Nanobody mutations against archaeal ribosomal protein eL31

The site on eL31, a protein of the archaeal large ribosomal subunit, posed a mixed chemical problem. Nonpolar side chains on its strands lay among many glutamates, so a binder had to cover greasy surface while accommodating charged groups that are costly to take out of water.

Target sequence: MEETEDITEERTYTVPLAKAYLRPPNKRARRAITLLKQFFARHMKPEELIILPEVNEYIFERGMVKPPRKVKIRATKSLEGVVTLYLTY

Starting nanobody sequence: QVQLVESGGGLVQAGGSLRLSCAASGSISSYYSRGWYRQAPGKQRELVATISSSGDINYADSVKGRFTISRDNAKNTVYLQMNSLKPEDTAVYYCRHRNIGRYTILSYWGQGTQVTVSS

Computed backbone of the complex, before any changes:
């Protein structure tokens, strides 16, 4: 059975990722993903966090060594607590 | 419409293992999340584990370290490997698929699979 889930919150954040550069070069992009996850865990307290592929692609666009130092995210939260991250500019 | 085919449940002794499968067909979005929820008698349905189309994984705290979710994109199938099973894991496990759009989330449930862990 198909159900539509209601979106109850929608917020835009510019998420700082520059601290990823404190890690060794080959681990920076993965650290940037971790920083992104930590940011939304604190700010939106998801029951489930979904990062759309466009966000991952942006962070890994220049390889493992040169993630972006910030990312602008449109984040939605559903009634059931699902937080979904969309890339925005 | 999305159709979900669940398999892999059953009866197992405490400490044992089971592997659940959830195959999806139909109108699968490029962006999705799929996984399992479970419901024990008299309790509310709770999240167990999910995996997204981008590979992001979420686990309930009660199953971390014991359960592993994975997917096979070629078969459009998600697997839940359940190890070190406890009587407390006894429940009906429901596959759930979410098609994720820019402004809508469409949700689909499987019929459920009984998992029973004997002491």
């Amino acid at each position: 059975m198909e159900e539509t889930e209601d979106i109850t919150e929608e917020r835009t954040y510019t998420v700082p990722l520059a601290k990823a550069y404190l890690r060794p070069p080959n681990k920076r992009a993965r650290r940037a993903i971790t920083l992104l996850k930590q940011f939304f865990a604190r700010h939106m307290k998801p029951e489930e966090l979904i990062i759309l592929p466009e966000v991952n692609e942006y962070i890994f666009e220049r390889g493992m060594v040169k993630p972006p130092r910030k990312v602008k995210i449109r984040a939605t939260k559903s009634l059931e607590g699902v937080v979904t991250l969309y890339l925005t500019y | 419409q999305v159709q979900l085919v669940e398999s892999g449940g059953g009866l197992v002794q405490a400490g044992g293992s089971l592997r659940l499968s959830c195959a999806a067909s139909g109108s699968i979005s490029s962006y999705y999340s799929r996984g399992w929820y479970r419901q024990a008698p008299g309790k509310q349905r709770e999240l167990v584990a999910t995996i997204s189309s981008s590979g992001d994984i979420n686990y309930a705290d009660s199953v971390k370290g014991r359960f592993t979710i994975s997917r096979d994109n070629a078969k459009n199938t998600v697997y839940l490997q359940m190890n070190s099973l406890k009587p407390e894991d006894t429940a009906v496990y429901y596959c759930r698929h979410r098609n994720i759009g820019r402004y809508t989330i469409l949700s689909y449930w499987g019929q459920g699979t009984q998992v029973t862990v004997s002491s």

All structures and binding outcomes here were computed, and none was measured experimentally. Numbering runs sequentially along each chain rather than by an antibody scheme, and residues belong to the nanobody unless marked as the target's. Each variant was made from, and compared with, the best design so far, called the incumbent.

The first variant carried I105N in CDR3. Ile105 had paired its backbone with that of target Glu5 and rested against target Glu5 and Ile7. This variant was predicted to bind more weakly than the starting design. It had no reliable modelled pose, so its contacts were unknown, but a polar amide plausibly made a poor substitute for a nonpolar packing group.

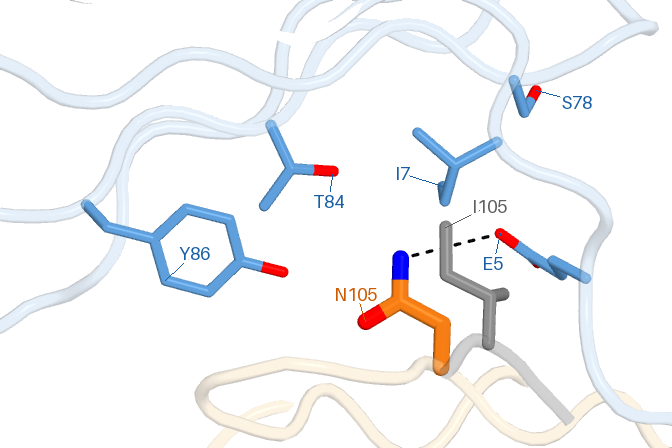
I105N near target Glu5, Ile7 and Thr84, with the old side chain in gray, the new one in orange and target residues in blue. These views use one predicted model apiece and draw its polar contacts as dashes; some don't hold up in repeat predictions, and the text doesn't count them.

Y31W in CDR1 came with I100P in CDR3. Tyr31 had lain against target Leu52 and Pro53, and Ile100 against target Ile50 and Leu52. Together the mutations sharply reduced predicted binding. The variant could not be placed on the target with confidence. A bulkier ring or a proline-constrained loop might have spoiled the fit to this nonpolar patch.

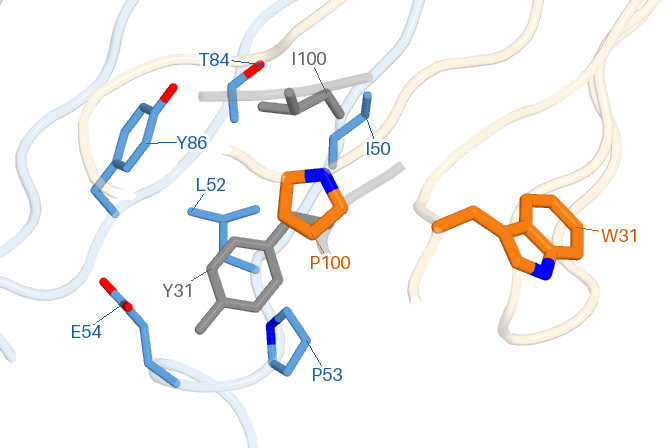
Y31W and I100P near target Ile50, Leu52 and Pro53.

N99D and T104Y changed CDR3 residues that had no lasting contact with the target. The pair was predicted to be neutral for binding and was not kept. Neither new residue engaged the target, which probably explained the tolerance, although Arg98 gained contact with target Val82.

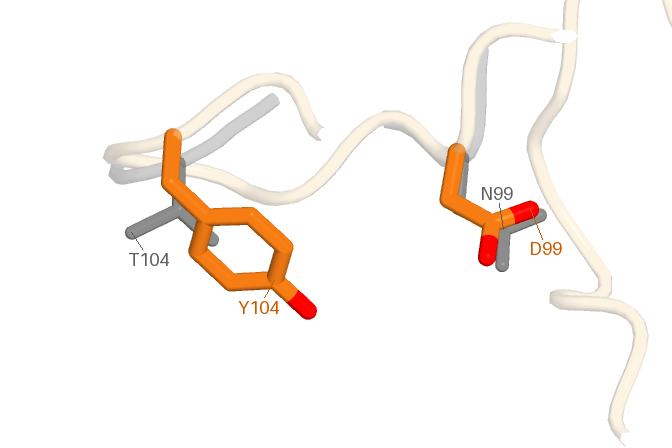
N99D and T104Y, with no target residue close enough to be drawn.

S52Q and I57T were evaluated in CDR2. Ser52 had only grazed target Ile50 and Ile51, and Ile57 had made no persistent contact. This variant was predicted to bind more strongly and became the incumbent. Gln52 hydrogen-bonded to the backbone of target Leu49 and lay against target Ile50, while Thr57 stayed out of contact. Arg98 and Ile105 reached target Val82, and Arg102 gained a backbone hydrogen bond to target Tyr86, but Ser54 let go of target Ile51 and Pro53. Glutamine's longer reach to the strand backbone was a likely benefit, though it was not tested alone.

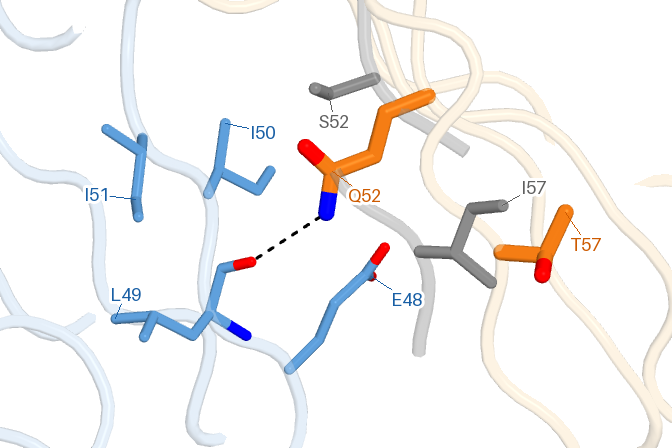
S52Q and I57T with target Glu48, Leu49, Ile50 and Ile51.

N58H was paired with L106I. Asn58 in CDR2 had brushed target Glu47, and Leu106 in CDR3 had rested on target Thr4. The mutations reduced predicted binding. His58 remained marginal and Ile106 lay against target Glu2. Framework Trp109 gained hydrogen bonds to target Met1 and Glu3, but the recently acquired contacts of Arg102 and Ile105 were lost. CDR3 may have traded its hold on the strands for a less useful one on the target's N-terminus.

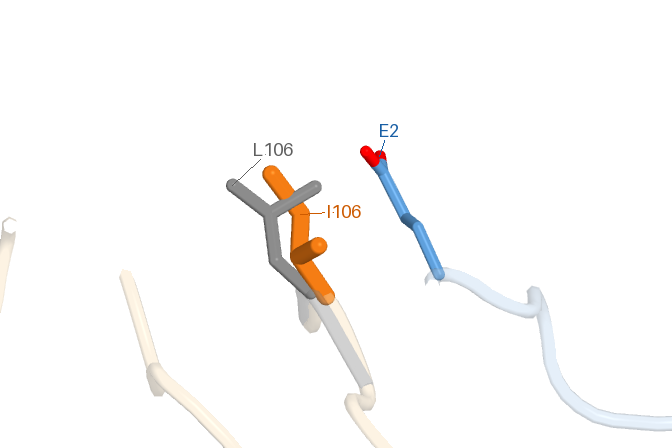
L106I beside target Glu2, with the old binder laid onto the new pose.

Y31H replaced the CDR1 tyrosine that sat against target Leu52 and Pro53. It was predicted to be neutral for binding, and Tyr31 stayed. Histidine touched the same residues, suggesting that a smaller ring sufficed in this pose.

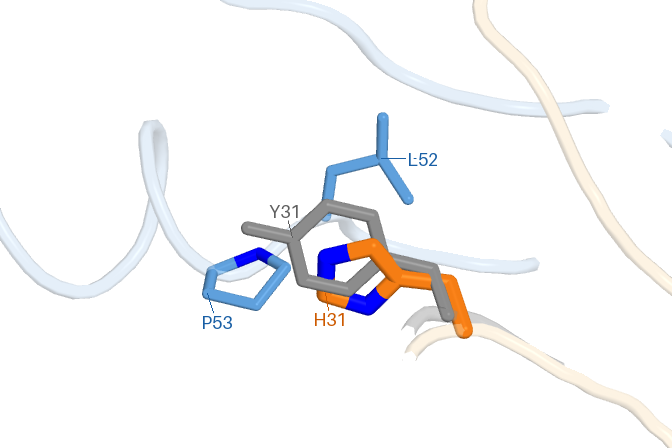
Y31H beside target Leu52 and Pro53.

S54Q and Y108W were evaluated together. Ser54 in CDR2 no longer had a stable partner, while Tyr108 in CDR3 had packed against and hydrogen-bonded to target Glu2. The variant was predicted to bind more strongly and became the incumbent. Gln54 made no lasting contact, whereas Trp108 covered target Met1 and Glu2. The pose shifted, bringing framework Tyr37 against target Glu80 and Arg45 into a salt bridge with it, while Arg96 lost its own bridge there. Tyr31 gained a hydrogen bond to the backbone of target Ile51. The broader ring and the new framework contacts may both have helped, but neither mutation could be credited separately.

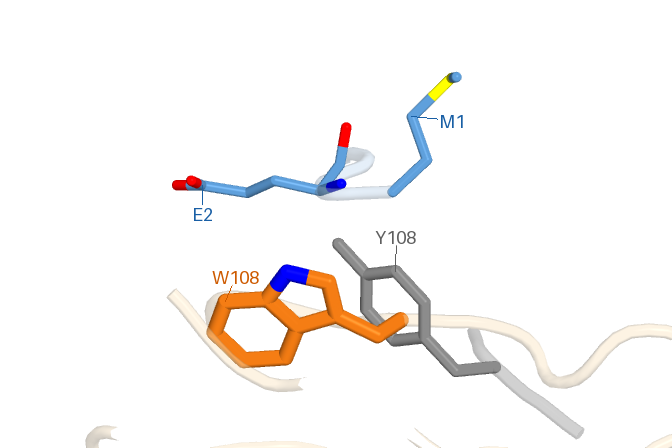
Y108W beside target Met1 and Glu2.

R96D and Y103W both altered CDR3. Arg96 had formed salt bridges with target Glu3 and Glu5, and Tyr103 had leaned on target Glu54. The pair greatly reduced predicted binding. Asp96 held no stable contact, and Trp103 only skimmed target Leu52, Glu54 and Tyr86. Reversing a charge beside glutamates was probably costly, although the larger ring could also have contributed.

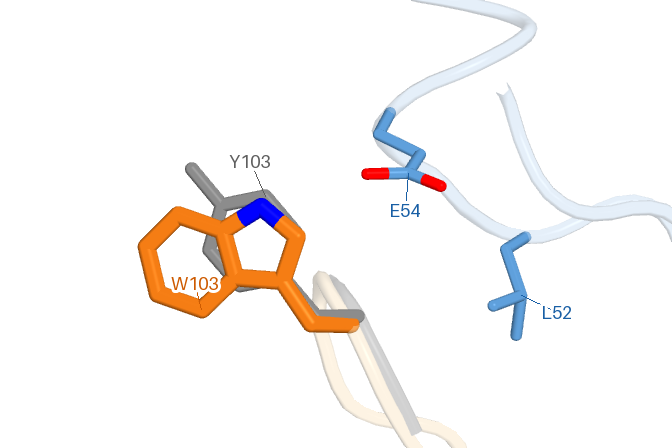
Y103W near target Leu52 and Glu54.

T50V in CDR2 came with S107Q in CDR3. Thr50 had touched and hydrogen-bonded to target Glu48, while Ser107 had paired backbones with target Glu3 and hydrogen-bonded to target Glu5. The combination was predicted to be highly detrimental to binding. Val50 kept the packing and Gln107 the backbone pairing, but the hydrogen bonds to target Glu48 and Glu5 disappeared. Arg96 exchanged target Glu5 for Glu48, and Arg45 lost its salt bridge. Both mutations removed small hydroxyl groups, which seemed well suited to these carboxylates.

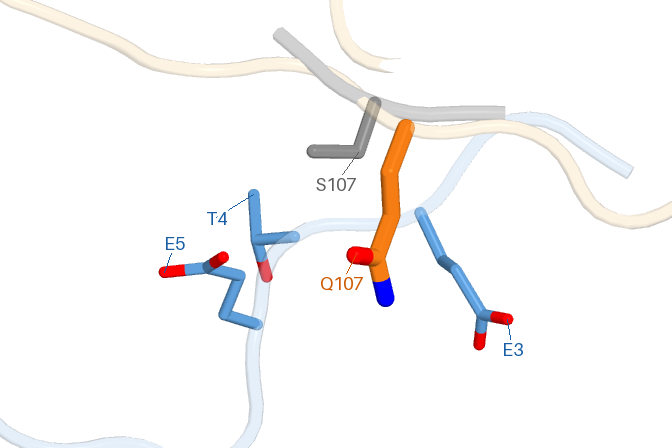
S107Q alongside target Glu3, Thr4 and Glu5.

I100Y was evaluated alone, at the CDR3 position that had rested on target Ile50. This variant was predicted to bind far more weakly than the incumbent. Tyr100 touched both target Ile50 and Leu52, and Arg96 regained target Glu80. However, Ser33 lost its hydrogen bond to target Glu48, and Tyr37 and Arg45 came away from target Glu80. The larger side chain apparently gained local contact at the expense of the wider fit.

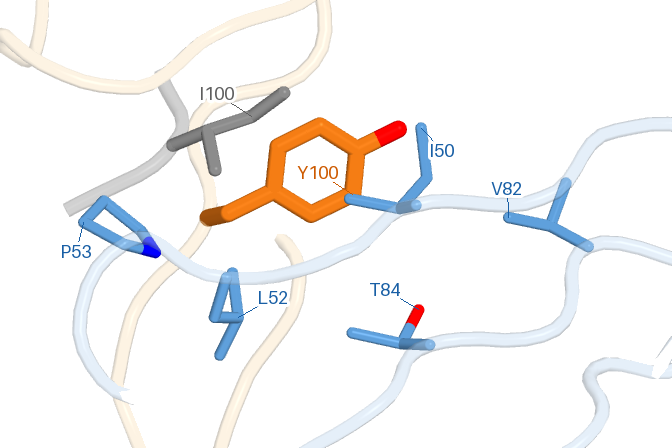
I100Y near target Ile50, Leu52, Val82 and Thr84.

N58L and Y103F changed residues that had lain against target Glu48 and Glu54, respectively. In this binder they sharply reduced predicted binding. Both replacements kept those contacts, but Thr50 and Gln52 lost hydrogen bonds to target Glu48, and Arg45 lost its salt bridge. Leucine may have disturbed the polar surroundings of that glutamate, though a cost from removing the tyrosine hydroxyl could not be excluded.

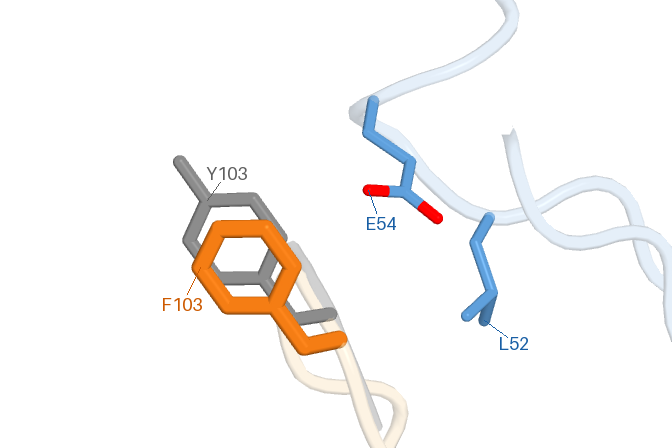
Y103F near target Leu52 and Glu54.

Y31W was then made by itself. Tyr31 had hydrogen-bonded to the backbone of target Ile51 and rested on target Pro53. The mutation was predicted to be highly detrimental to binding. Trp31 found no stable contact, and although Tyr32 and Ile100 gained nonpolar contacts, Ser33, Thr50 and Gln52 all lost hydrogen bonds to target Glu48. Since histidine had been tolerated in the earlier pose, tryptophan's bulk was a likely problem, perhaps compounded by the missing hydroxyl.

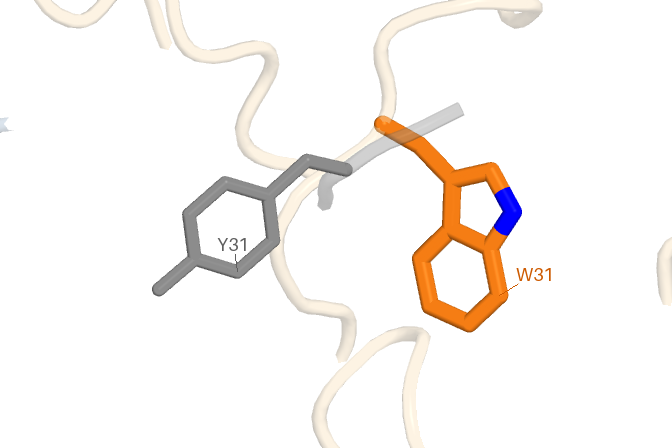
Y31W, with the old binder laid onto the new pose and no target residue close enough to be drawn.

R96Q and R102G were evaluated in CDR3. Arg96 had formed salt bridges with target Glu3 and Glu5, and Arg102 with Glu57 on a target helix. The variant was predicted to bind far more weakly than the incumbent. Gln96 scarcely reached target Glu5, and Gly102 only brushed target Leu52 and Tyr86. Losing positive charge against an acidic surface was the simplest explanation, with each mutation's share unresolved.

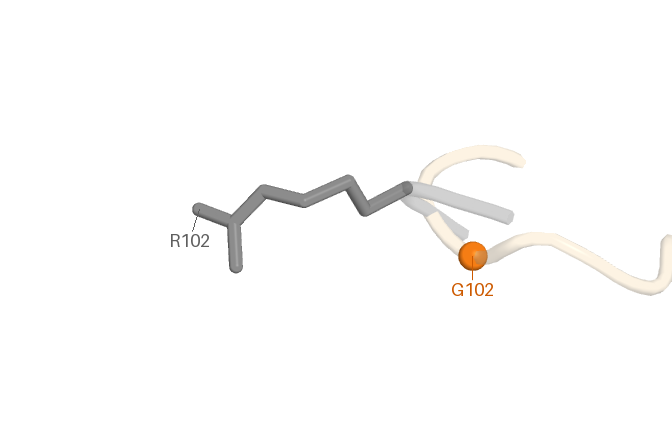
R102G, with the old binder laid onto the new pose and no target residue near enough to show.

Y31W was also combined with Q52Y. Tyr31 had contacted target Ile51 and Pro53, while Gln52 had hydrogen-bonded to target Glu48 and the backbone of target Leu49. The pair greatly reduced predicted binding. Trp31 again lacked a partner, and Tyr52 kept only the bond to target Glu48. Because Y31W alone had been so costly, this said little about Tyr52 except that it offered no rescue.

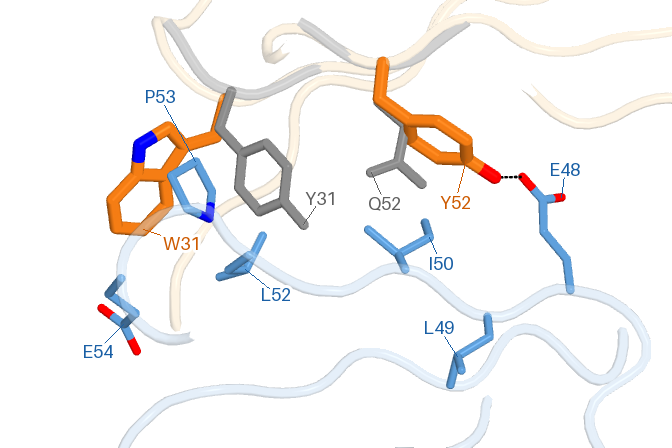
Y31W and Q52Y with target Glu48, Leu49 and Pro53, the old binder laid onto the new pose.

Y31H came with R102F, changing the tyrosine at target Ile51 and Pro53 and the arginine paired with target Glu57. The combination was predicted to be detrimental to binding. In a shifted pose, His31 lay against target Leu52 and Pro53, while Phe102 rested on target Tyr86 and made backbone hydrogen bonds to target Arg74 and Tyr86. Framework contacts with target Glu47 and Glu80 were lost. The new aromatic packing apparently did not repay those losses and the missing salt bridge and Tyr31 hydrogen bond.

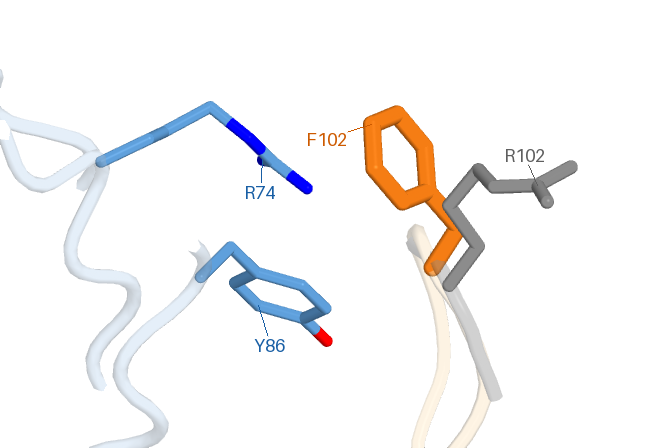
R102F near target Arg74 and Tyr86, with the old binder laid onto the new pose.

L106K was evaluated at the CDR3 leucine that now lay against target Glu2. This variant was predicted to bind more strongly and became the incumbent. Lys106 kept that packing and added a salt bridge to the same glutamate. Lysine probably suited the spot because its hydrocarbon stem could stand in for leucine while its tip met the charge.

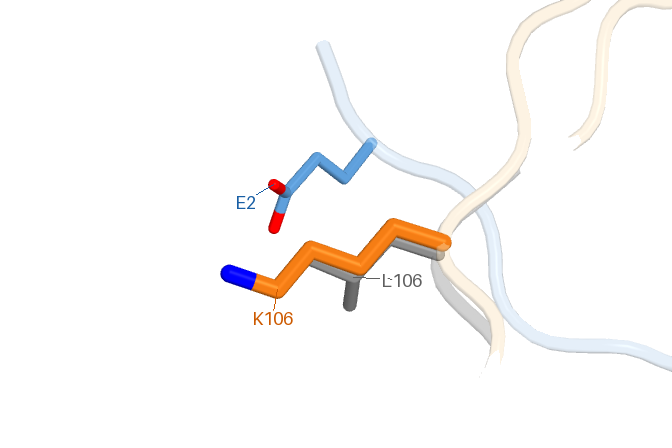
L106K beside target Glu2.

N58D and I100P changed residues that had rested on target Glu48 and Ile50, respectively. Together they sharply reduced predicted binding. Pro100 still touched target Ile50, but Asp58 lost contact and the pose shifted. Gln52 lost its bond to target Glu48 while gaining one to the backbone of target Ile51, and Tyr37 and Arg45 left target Glu80. Repulsion between carboxylates, a constrained CDR3, or both may have been responsible.

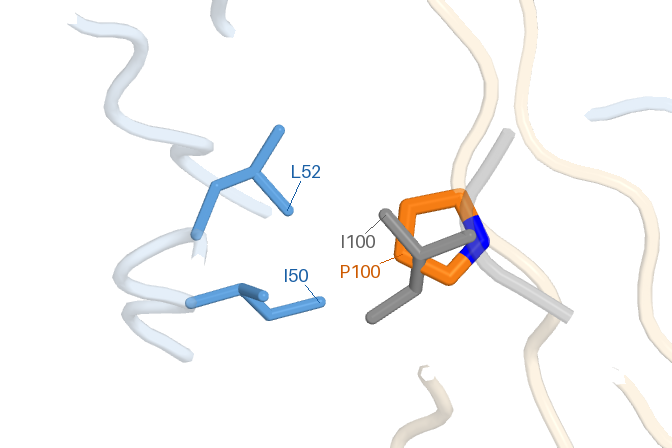
I100P near target Ile50 and Leu52, with the old binder laid onto the new pose.

The best design overall carried S52Q, S54Q, I57T, L106K and Y108W. It was predicted to bind far better than the starting nanobody, with moderate confidence in its modelled interface.

Final sequence: QVQLVESGGGLVQAGGSLRLSCAASGSISSYYSRGWYRQAPGKQRELVATIQSQGDTNYADSVKGRFTISRDNAKNTVYLQMNSLKPEDTAVYYCRHRNIGRYTIKSWWGQGTQVTVSS

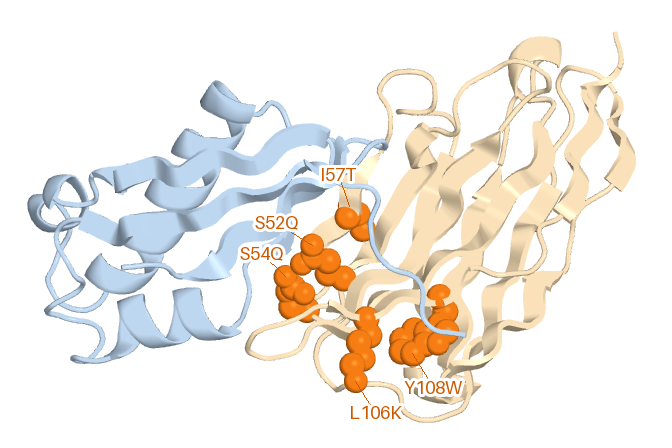
The whole final complex, with the target in pale blue, the binder in pale orange and side chains that differ from the start as orange spheres.

The predictions favored a binder that met the target's glutamates with positive charges and hydrogen-bond donors. Arg96 and Arg98 paired with target Glu5, Arg102 with target Glu57, Lys106 with target Glu2, and framework Arg45 with target Glu80. Target Glu48 was best served by the neutral polar side chains of Ser33, Thr50, Gln52 and Asn58, with Gln52 long enough to reach the strand backbone as well. Ile100 and Ile105 supplied aliphatic cover for the patch around target Ile50. At the edges, the predictions favored a ring no larger than Tyr31 at target Pro53, and small, polar Ser107 beside broad, aromatic Trp108 along the target's N-terminus.

As single mutations, tryptophan at binder position 31, tyrosine at 100 and asparagine at 105 were disfavored. On the less direct evidence of paired mutations, the predictions also argued against removing interface arginines, placing acidic or purely nonpolar side chains where polar ones met glutamates, and putting proline at 100. Many variants with weaker predicted binding kept their local packing but lost bonds to target Glu48 or Glu80, so the favored changes were those that added a contact while leaving both of those glutamates engaged.